The target is an AAA+ ATPase domain-containing protein from a Planctomycetaceae bacterium.

Target sequence: MTFLPNGFTSVSELAAQIVKDTPRCEILGAHGVGKSSLLRALQSHLDQQSISNHLAYACGEFPHDGPPLKFAEVKLLLRESDVLFVDGFEQLSWWTRRRIIRYSEKHALALTIACHQTQGLPCLVHLAATETLVLKLVHSLQQAQEADEVVSASDVRELYQRFGNNVRELLFACYDLYEQRIATGQRTSSQ

Starting binder sequence: SREHRRLAAEILAEADAPLDDETLDDLIFGFFYLLGEMEKASGEERRELEAILEAIVRAFPEIFERLRRSGAARRIRRYSRFFSASR

Computed backbone of the complex, before any changes:
Amino acid sequence: MTFLPNGFTSVSELAAQIVKDTPRCEILGAHGVGKSSLLRALQSHLDQQSISNHLAYACGEFPHDGPPLKFAEVKLLLRESDVLFVDGFEQLSWWTRRRIIRYSEKHALALTIACHQTQGLPCLVHLAATETLVLKLVHSLQQAQEADEVVSASDVRELYQRFGNNVRELLFACYDLYEQRIATGQRTSSQ
Amino acid sequence: SREHRRLAAEILAEADAPLDDETLDDLIFGFFYLLGEMEKASGEERRELEAILEAIVRAFPEIFERLRRSGAARRIRRYSRFFSASR
Repeated sequence: MTFLPNGFTSVSELAAQIVKDTPRCEILGAHGVGKSSLLRALQSHLDQQSISNHLAYACGEFPHDGPPLKFAEVKLLLRESDVLFVDGFEQLSWWTRRRIIRYSEKHALALTIACHQTQGLPCLVHLAATETLVLKLVHSLQQAQEADEVVSASDVRELYQRFGNNVRELLFACYDLYEQRIATGQRTSSQ
Repeated sequence: SREHRRLAAEILAEADAPLDDETLDDLIFGFFYLLGEMEKASGEERRELEAILEAIVRAFPEIFERLRRSGAARRIRRYSRFFSASR
């Protein structure tokens, strides 16, 4: 589940922009703010509309270990898909990044990249690590597990005060708290 | 440097596939970048960049041919030693 900033109501609006208005664009946000989740949500929406798409990973990052993405592979994916998504774009060399962007522009191909610093493409959305965004993210993650609200809003606010600018560590702390409480509650509530 | 060696490796990897005009333009851009870095460098770093540039020219004679056909002899003067040496 992805949190959208104020003024955006749905993944469908962002997907429509990709298809019609801004075929080459970027999703900006700090590491761990939910860019990968948004990319997957966009994929699911495009799949429902029968718009072909592919999500490529720039490098073998956990959990997506693999060889570095090569420009030749990107060329094929851009031509074979109505939309290509690239996660971790900044892990590519500056030369390969330049080649991908130039190629997509020259051949009018649809490219959406995730990055924490602008690569010069129109910004589709800027995901910011706000208390409100983190509250929505944690809530949505718990609903996806079909669990009770194990990590409360007050828990998240307390953790946010400690980790604010480090969303990755904040979410790990939320996950650790969730797992700790589930293990204890599983012994008491599920039996 | 490590950045220069990474770029050189990526450029040289293009020798494994047929060379089209778009790829050649990208290679020329990378070559000029490295040439500029060599001109700013001294000592061991400069010698490393010279070796890299020689390897690129050897792998892609099309760079030399493209620049020569442009008729821009004065514009390629900066790297004349890579193009004026004959075998």

Every structure and binding effect described here is a computed prediction, not a measurement.

## Mutant 1: E10Q/E22R

In the binder's first helix, E10 hydrogen-bonds to target S93 and T96 and rests against W95. In the second, E22 lies against target Y103, salt-bridges K106 and hydrogen-bonds to H107. The mutant is predicted to bind much worse, and the starting binder remains the working design. No reliable bound arrangement emerges. Arginine could be repelled by K106, though the loss of E10's charge may also matter.

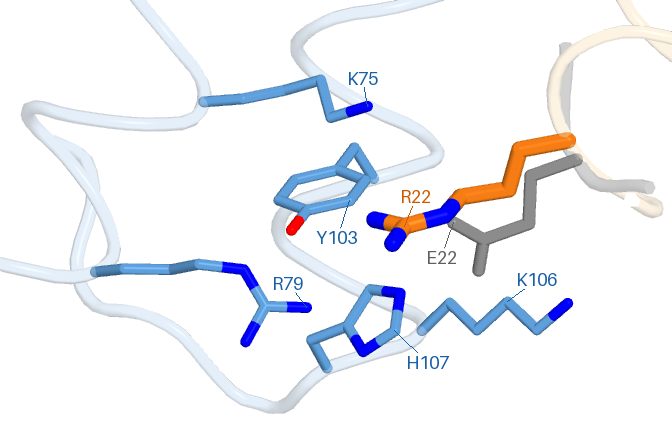
E22R overlaid on the earlier design's pose near target Y103, K106 and H107, with the old side chain gray, the new one orange and target residues blue. Throughout, dashed lines are the polar contacts of just the one model drawn; some don't hold up in repeat predictions, and the text doesn't count them.

## Mutant 2: E14N/Y33H

Binder E14, in helix 1, forms a salt bridge with target R99, while Y33, in helix 2, leans on target W94. Predicted binding is essentially unchanged, and the mutations are not kept. N14 only grazes W95 and R99, and H33 still meets W94. This suggests that the salt bridge is dispensable and that another ring can serve at position 33.

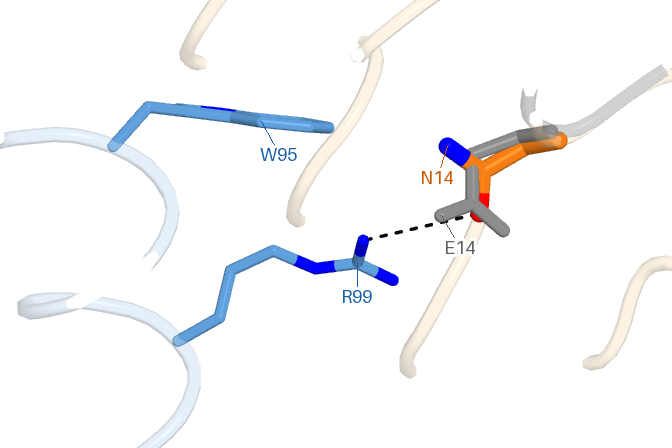
E14N beside target W95 and R99.

## Mutant 3: D26T

D26, in binder helix 2, pairs with target R98 and R99 and makes a backbone hydrogen bond to W95. With threonine here, predicted binding is sharply reduced, so aspartate stays. The binder cannot be placed with confidence. Threonine leaves the arginines without this counter-charge, and its branched side chain suits a helix poorly; either could contribute.

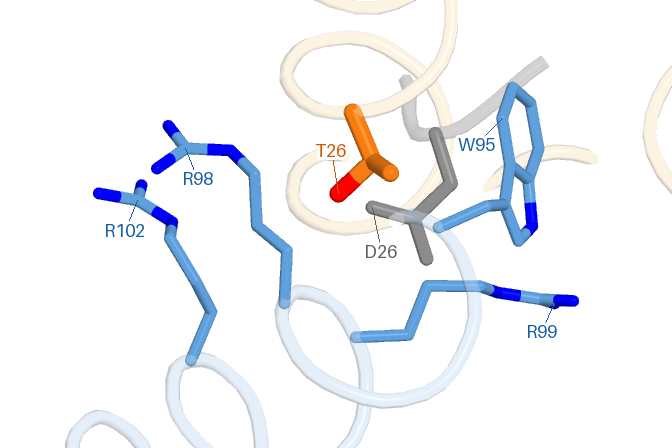
D26T among target W95, R98, R99 and R102.

## Mutant 4: I11R/D26V

Binder I11, in helix 1, sits against target W95, and D26 again starts out paired with R98 and R99. This mutant is predicted to bind far worse and is dropped. Its position on the target is uncertain. Losing the aspartate may be enough, as D26T suggests, but arginine also brings a positive charge to a hydrophobic contact in an already basic region.

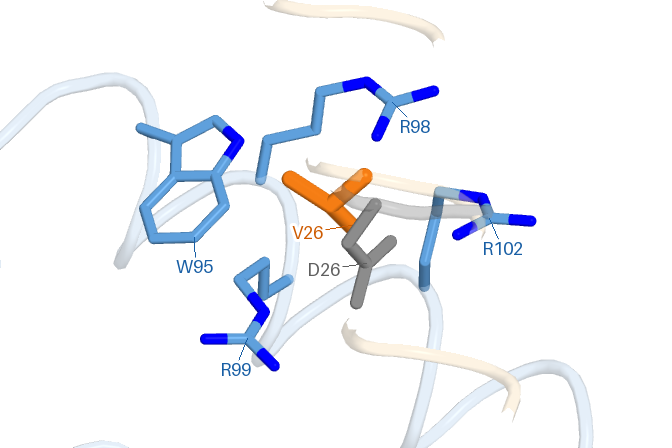
D26V overlaid on the earlier design's pose, with target W95, R98, R99 and R102.

## Mutant 5: L7S/F29L

L7, in binder helix 1, touches target W94 and W95; F29, in helix 2, touches W94 and R98. Predicted binding is improved, and this becomes the working design.

S7 only brushes S93, W94 and W95, while L29 keeps W94 and reaches R102. Binder E3 gains a hydrogen bond to the W94 backbone, and E14 now meets W95. Binder E22 no longer nestles against K106, and D26 loses its salt bridge to R98. Smaller side chains may let the helices settle differently around the tryptophans, but neither mutation can be credited alone.

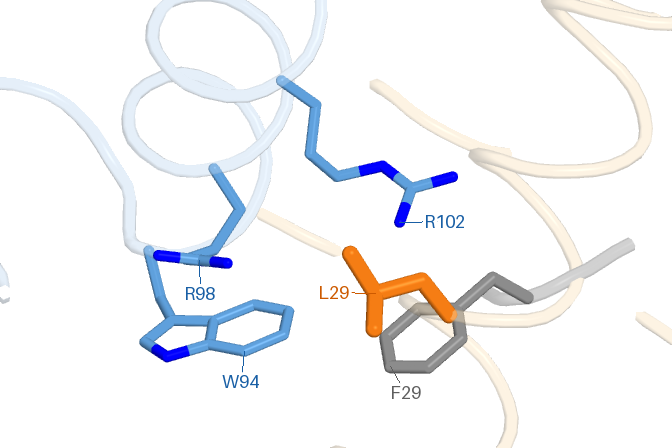
F29L beside target W94, R98 and R102.

## Mutant 6: L27I

Binder L27, in helix 2, lies against target W95. The isoleucine mutant is predicted to bind better and is carried forward. I27 keeps that contact, and binder S7 gains a hydrogen bond to the W95 backbone. Since the two residues are equal in size and similarly hydrophobic, the gain probably comes from shape, with the shifted branch seating the tryptophan more favorably.

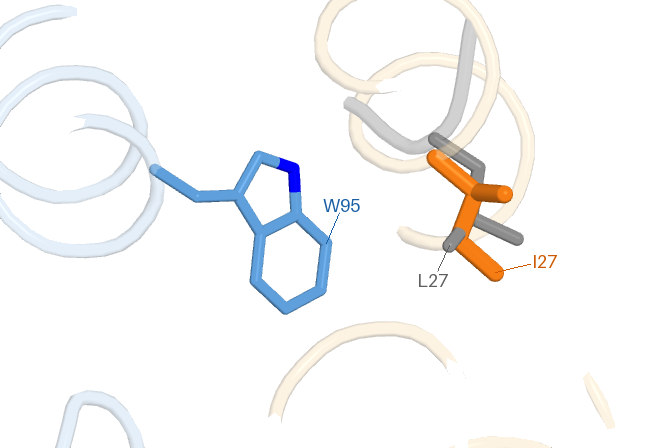
L27I next to target W95.

## Mutant 7: I11Q/L29M

In the working design, I11 contacts target W95, and L29 contacts W94, R98 and R102. Predicted binding is greatly reduced, and both mutations are discarded. No dependable model of the complex results. Polar glutamine may cover the tryptophan ring poorly, and flexible methionine may fit less snugly than leucine; their effects cannot be separated.

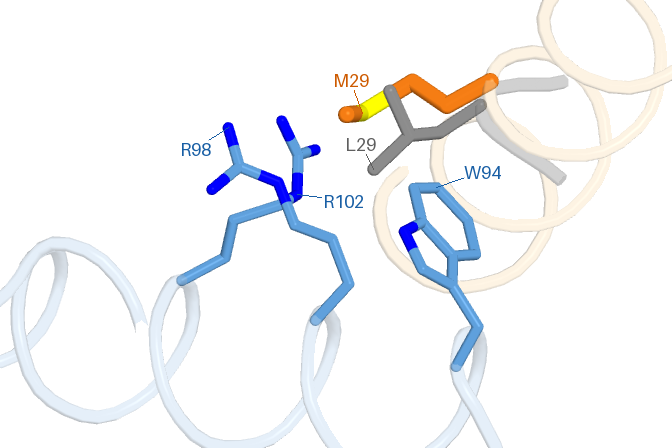
L29M overlaid on the earlier design's pose near target W94, R98 and R102.

## Mutant 8: A8G

A8, in binder helix 1, has no persistent contact with the target. The mutant is predicted to bind much worse, with no trustworthy placement, and alanine is retained. Contacts do not explain this. Glycine tends to destabilize helices, so it may loosen the one that presents binder E10 and I11.

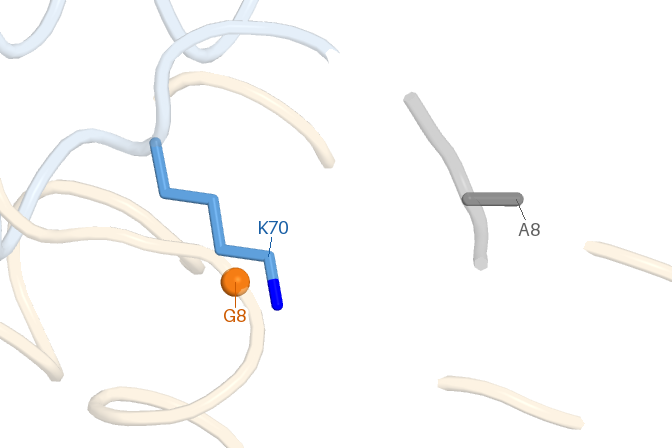
A8G overlaid on the earlier design's pose, with target K70.

## Mutant 9: E3K

Near the start of binder helix 1, E3 touches target S93 and W94 and hydrogen-bonds to the W94 backbone. Predicted binding is strongly reduced, so the working design stands. The binder finds no well-defined position. Lysine cannot accept that hydrogen bond and is less favorable at a helix's N-terminus, which may matter in this particular design.

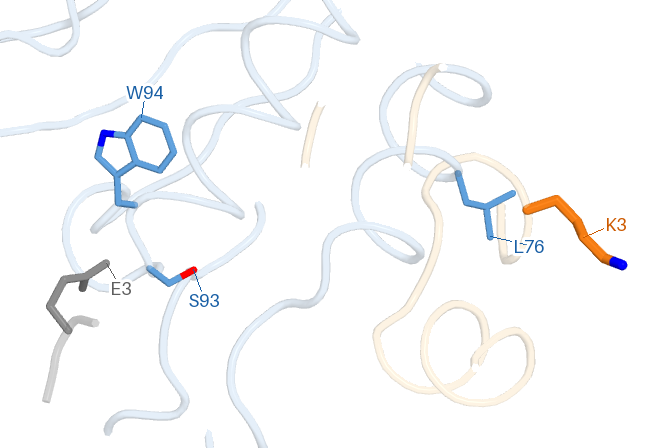
E3K overlaid on the earlier design's pose near target L76, S93 and W94.

## Mutant 10: S7I/G36D

Binder S7 hydrogen-bonds to the backbone of target W95, while G36, in helix 2, makes no lasting target contact. The pair is predicted to bind better and becomes the working design.

I7 trades the hydrogen bond for a hydrophobic contact with W95, and D36 also has no steady partner. Binder E3 stops leaning on W94, and E14 on W95. Isoleucine may cover the tryptophan better, while replacing glycine may steady helix 2 and add charge complementary to the basic patch. The share of each is unknown.

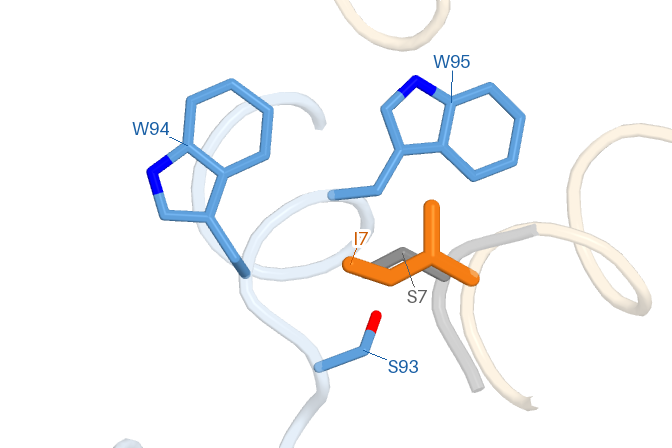
S7I beside target S93, W94 and W95.

## Mutant 11: E3M/D26E

Binder E3 touches target S93 and hydrogen-bonds to the W94 backbone. D26 now lies against W95 and R99, makes its backbone hydrogen bond to W95 and salt-bridges R99 and R102. Predicted binding is reduced by a wide margin, and the mutant is set aside.

M3 keeps S93 but loses the hydrogen bond, and E26 keeps its contacts apart from the R102 salt bridge. Binder R6 shifts from target S93 to P68, I7 picks up S93, and E22 loses Y103 and H107. The longer glutamate may displace helix 2, suggesting that length matters as well as charge, although M3 could share the blame.

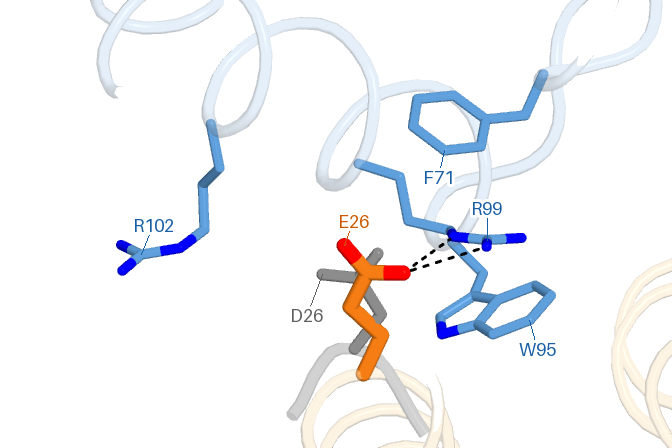
D26E among target F71, W95, R99 and R102.

## Mutant 12: I11F

Binder I11 rests against target W95. With phenylalanine, the binder is predicted to bind worse, so isoleucine stays. F11 still touches W95, and the contacts alone do not explain the decline. A bulky ring may fit less well where several binder side chains crowd around one tryptophan.

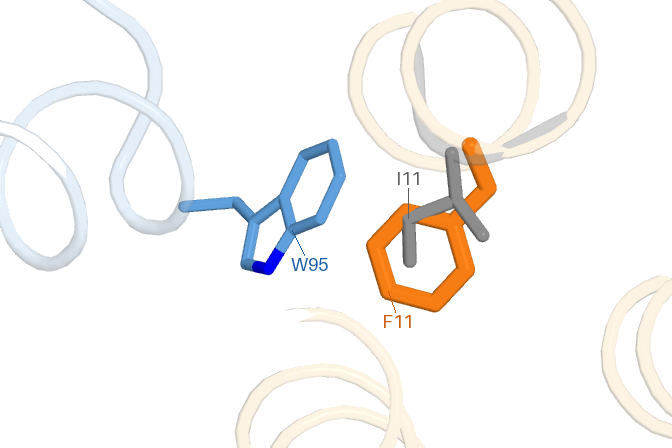
I11F next to target W95.

## Mutant 13: E14D/L29A

Binder E14 salt-bridges target R99, and L29 lies against W94 and R102. Predicted binding is reduced, and neither mutation is adopted. D14 preserves the salt bridge, whereas A29 touches only R98. Binder D26 swaps R102 for R98, and I27 loses W95. Since E14N appeared to be tolerated, alanine's failure to reach W94 is the likelier cause, though it is not tested alone.

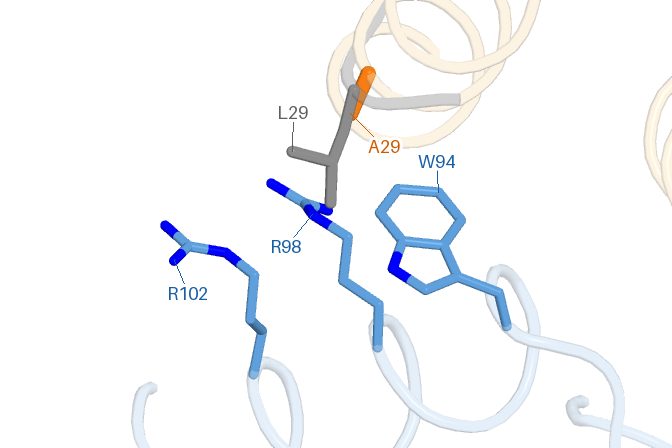
L29A beside target W94, R98 and R102.

## Mutant 14: E3F/E10K

Binder E3 contacts target S93 and the W94 backbone, while E10 hydrogen-bonds to S93 and T96 and touches W95. The mutant is predicted to bind far worse and is not kept. No convincing complex is obtained. Neither new side chain can accept hydrogen bonds, and lysine adds positive charge near a basic surface. Together with mutant 1, this points toward E10, but both results involve a second mutation.

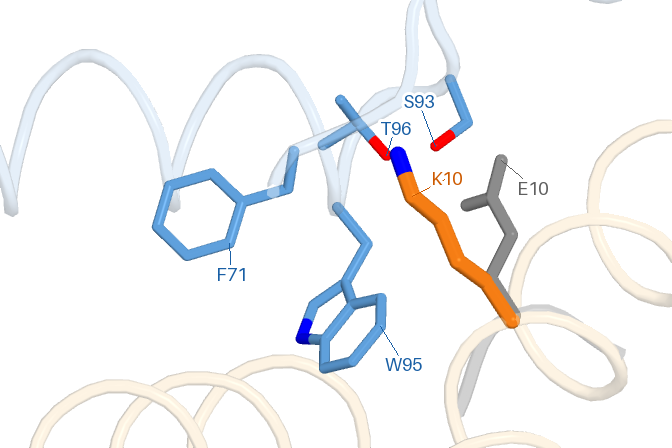
E10K overlaid on the earlier design's pose near target F71, S93, W95 and T96.

## Mutant 15: E3K/Y33F

Binder E3 touches target S93 and hydrogen-bonds to the W94 backbone, and Y33 rests on W94. Predicted binding is about the same, leaving the working design as it is. K3 has no stable target contact, while F33 still meets W94, so the tyrosine hydroxyl seems unnecessary. E3K was very costly in mutant 9; the intervening S7I/G36D, or Y33F itself, may make E3 less important here.

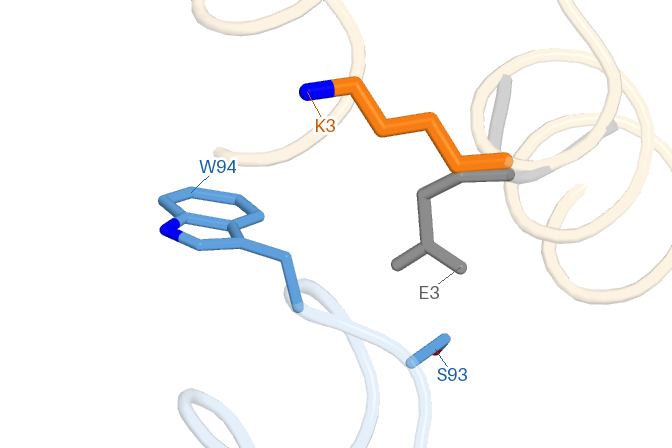
E3K beside target S93 and W94.

## What the predictions favor

The best design is mutant 10, which differs from the start by L7I/L27I/F29L/G36D. It is predicted to bind far better than the starting binder, with a confidently modelled interface.

Final binder sequence: SREHRRIAAEILAEADAPLDDETLDDIILGFFYLLDEMEKASGEERRELEAILEAIVRAFPEIFERLRRSGAARRIRRYSRFFSASR

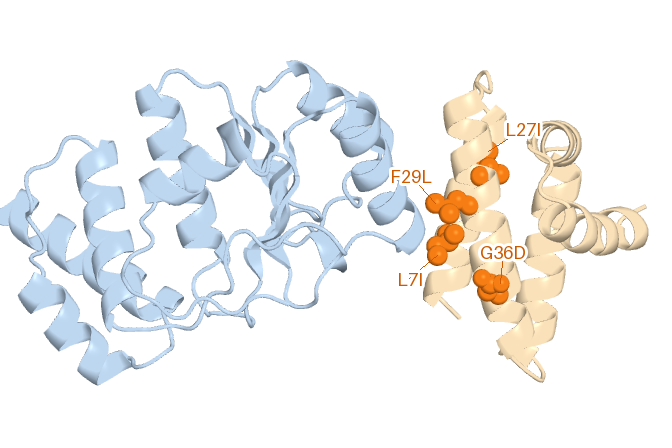
The whole final complex, with the target pale blue, the binder pale orange and side chains that differ from the start as orange spheres.

The predictions favor medium-sized aliphatic side chains around the target's W94 and W95. Isoleucines at binder positions 7, 11 and 27 gather around W95, while leucine at 29 and a ring at 33 cover W94. Position 33 appears to accept tyrosine, phenylalanine or histidine.

The target's neighboring basic and polar residues call for acidic partners. The clearest case is binder D26, facing R99 and R102, where every replacement tried accompanies a large predicted loss. On evidence from paired mutations, glutamate is also favored at binder position 10, for S93 and T96, and at 22, for K106 and H107. Binder R6 hydrogen-bonds to the Q91 backbone but is untested. E14 looks more forgiving, and the need for E3 depends on the surrounding sequence.

The predictions disfavor glycine at binder position 8 and phenylalanine at 11. Less certainly, they argue against polar or charged residues at 11, alanine or methionine at 29, and positive charge at 10 or 22.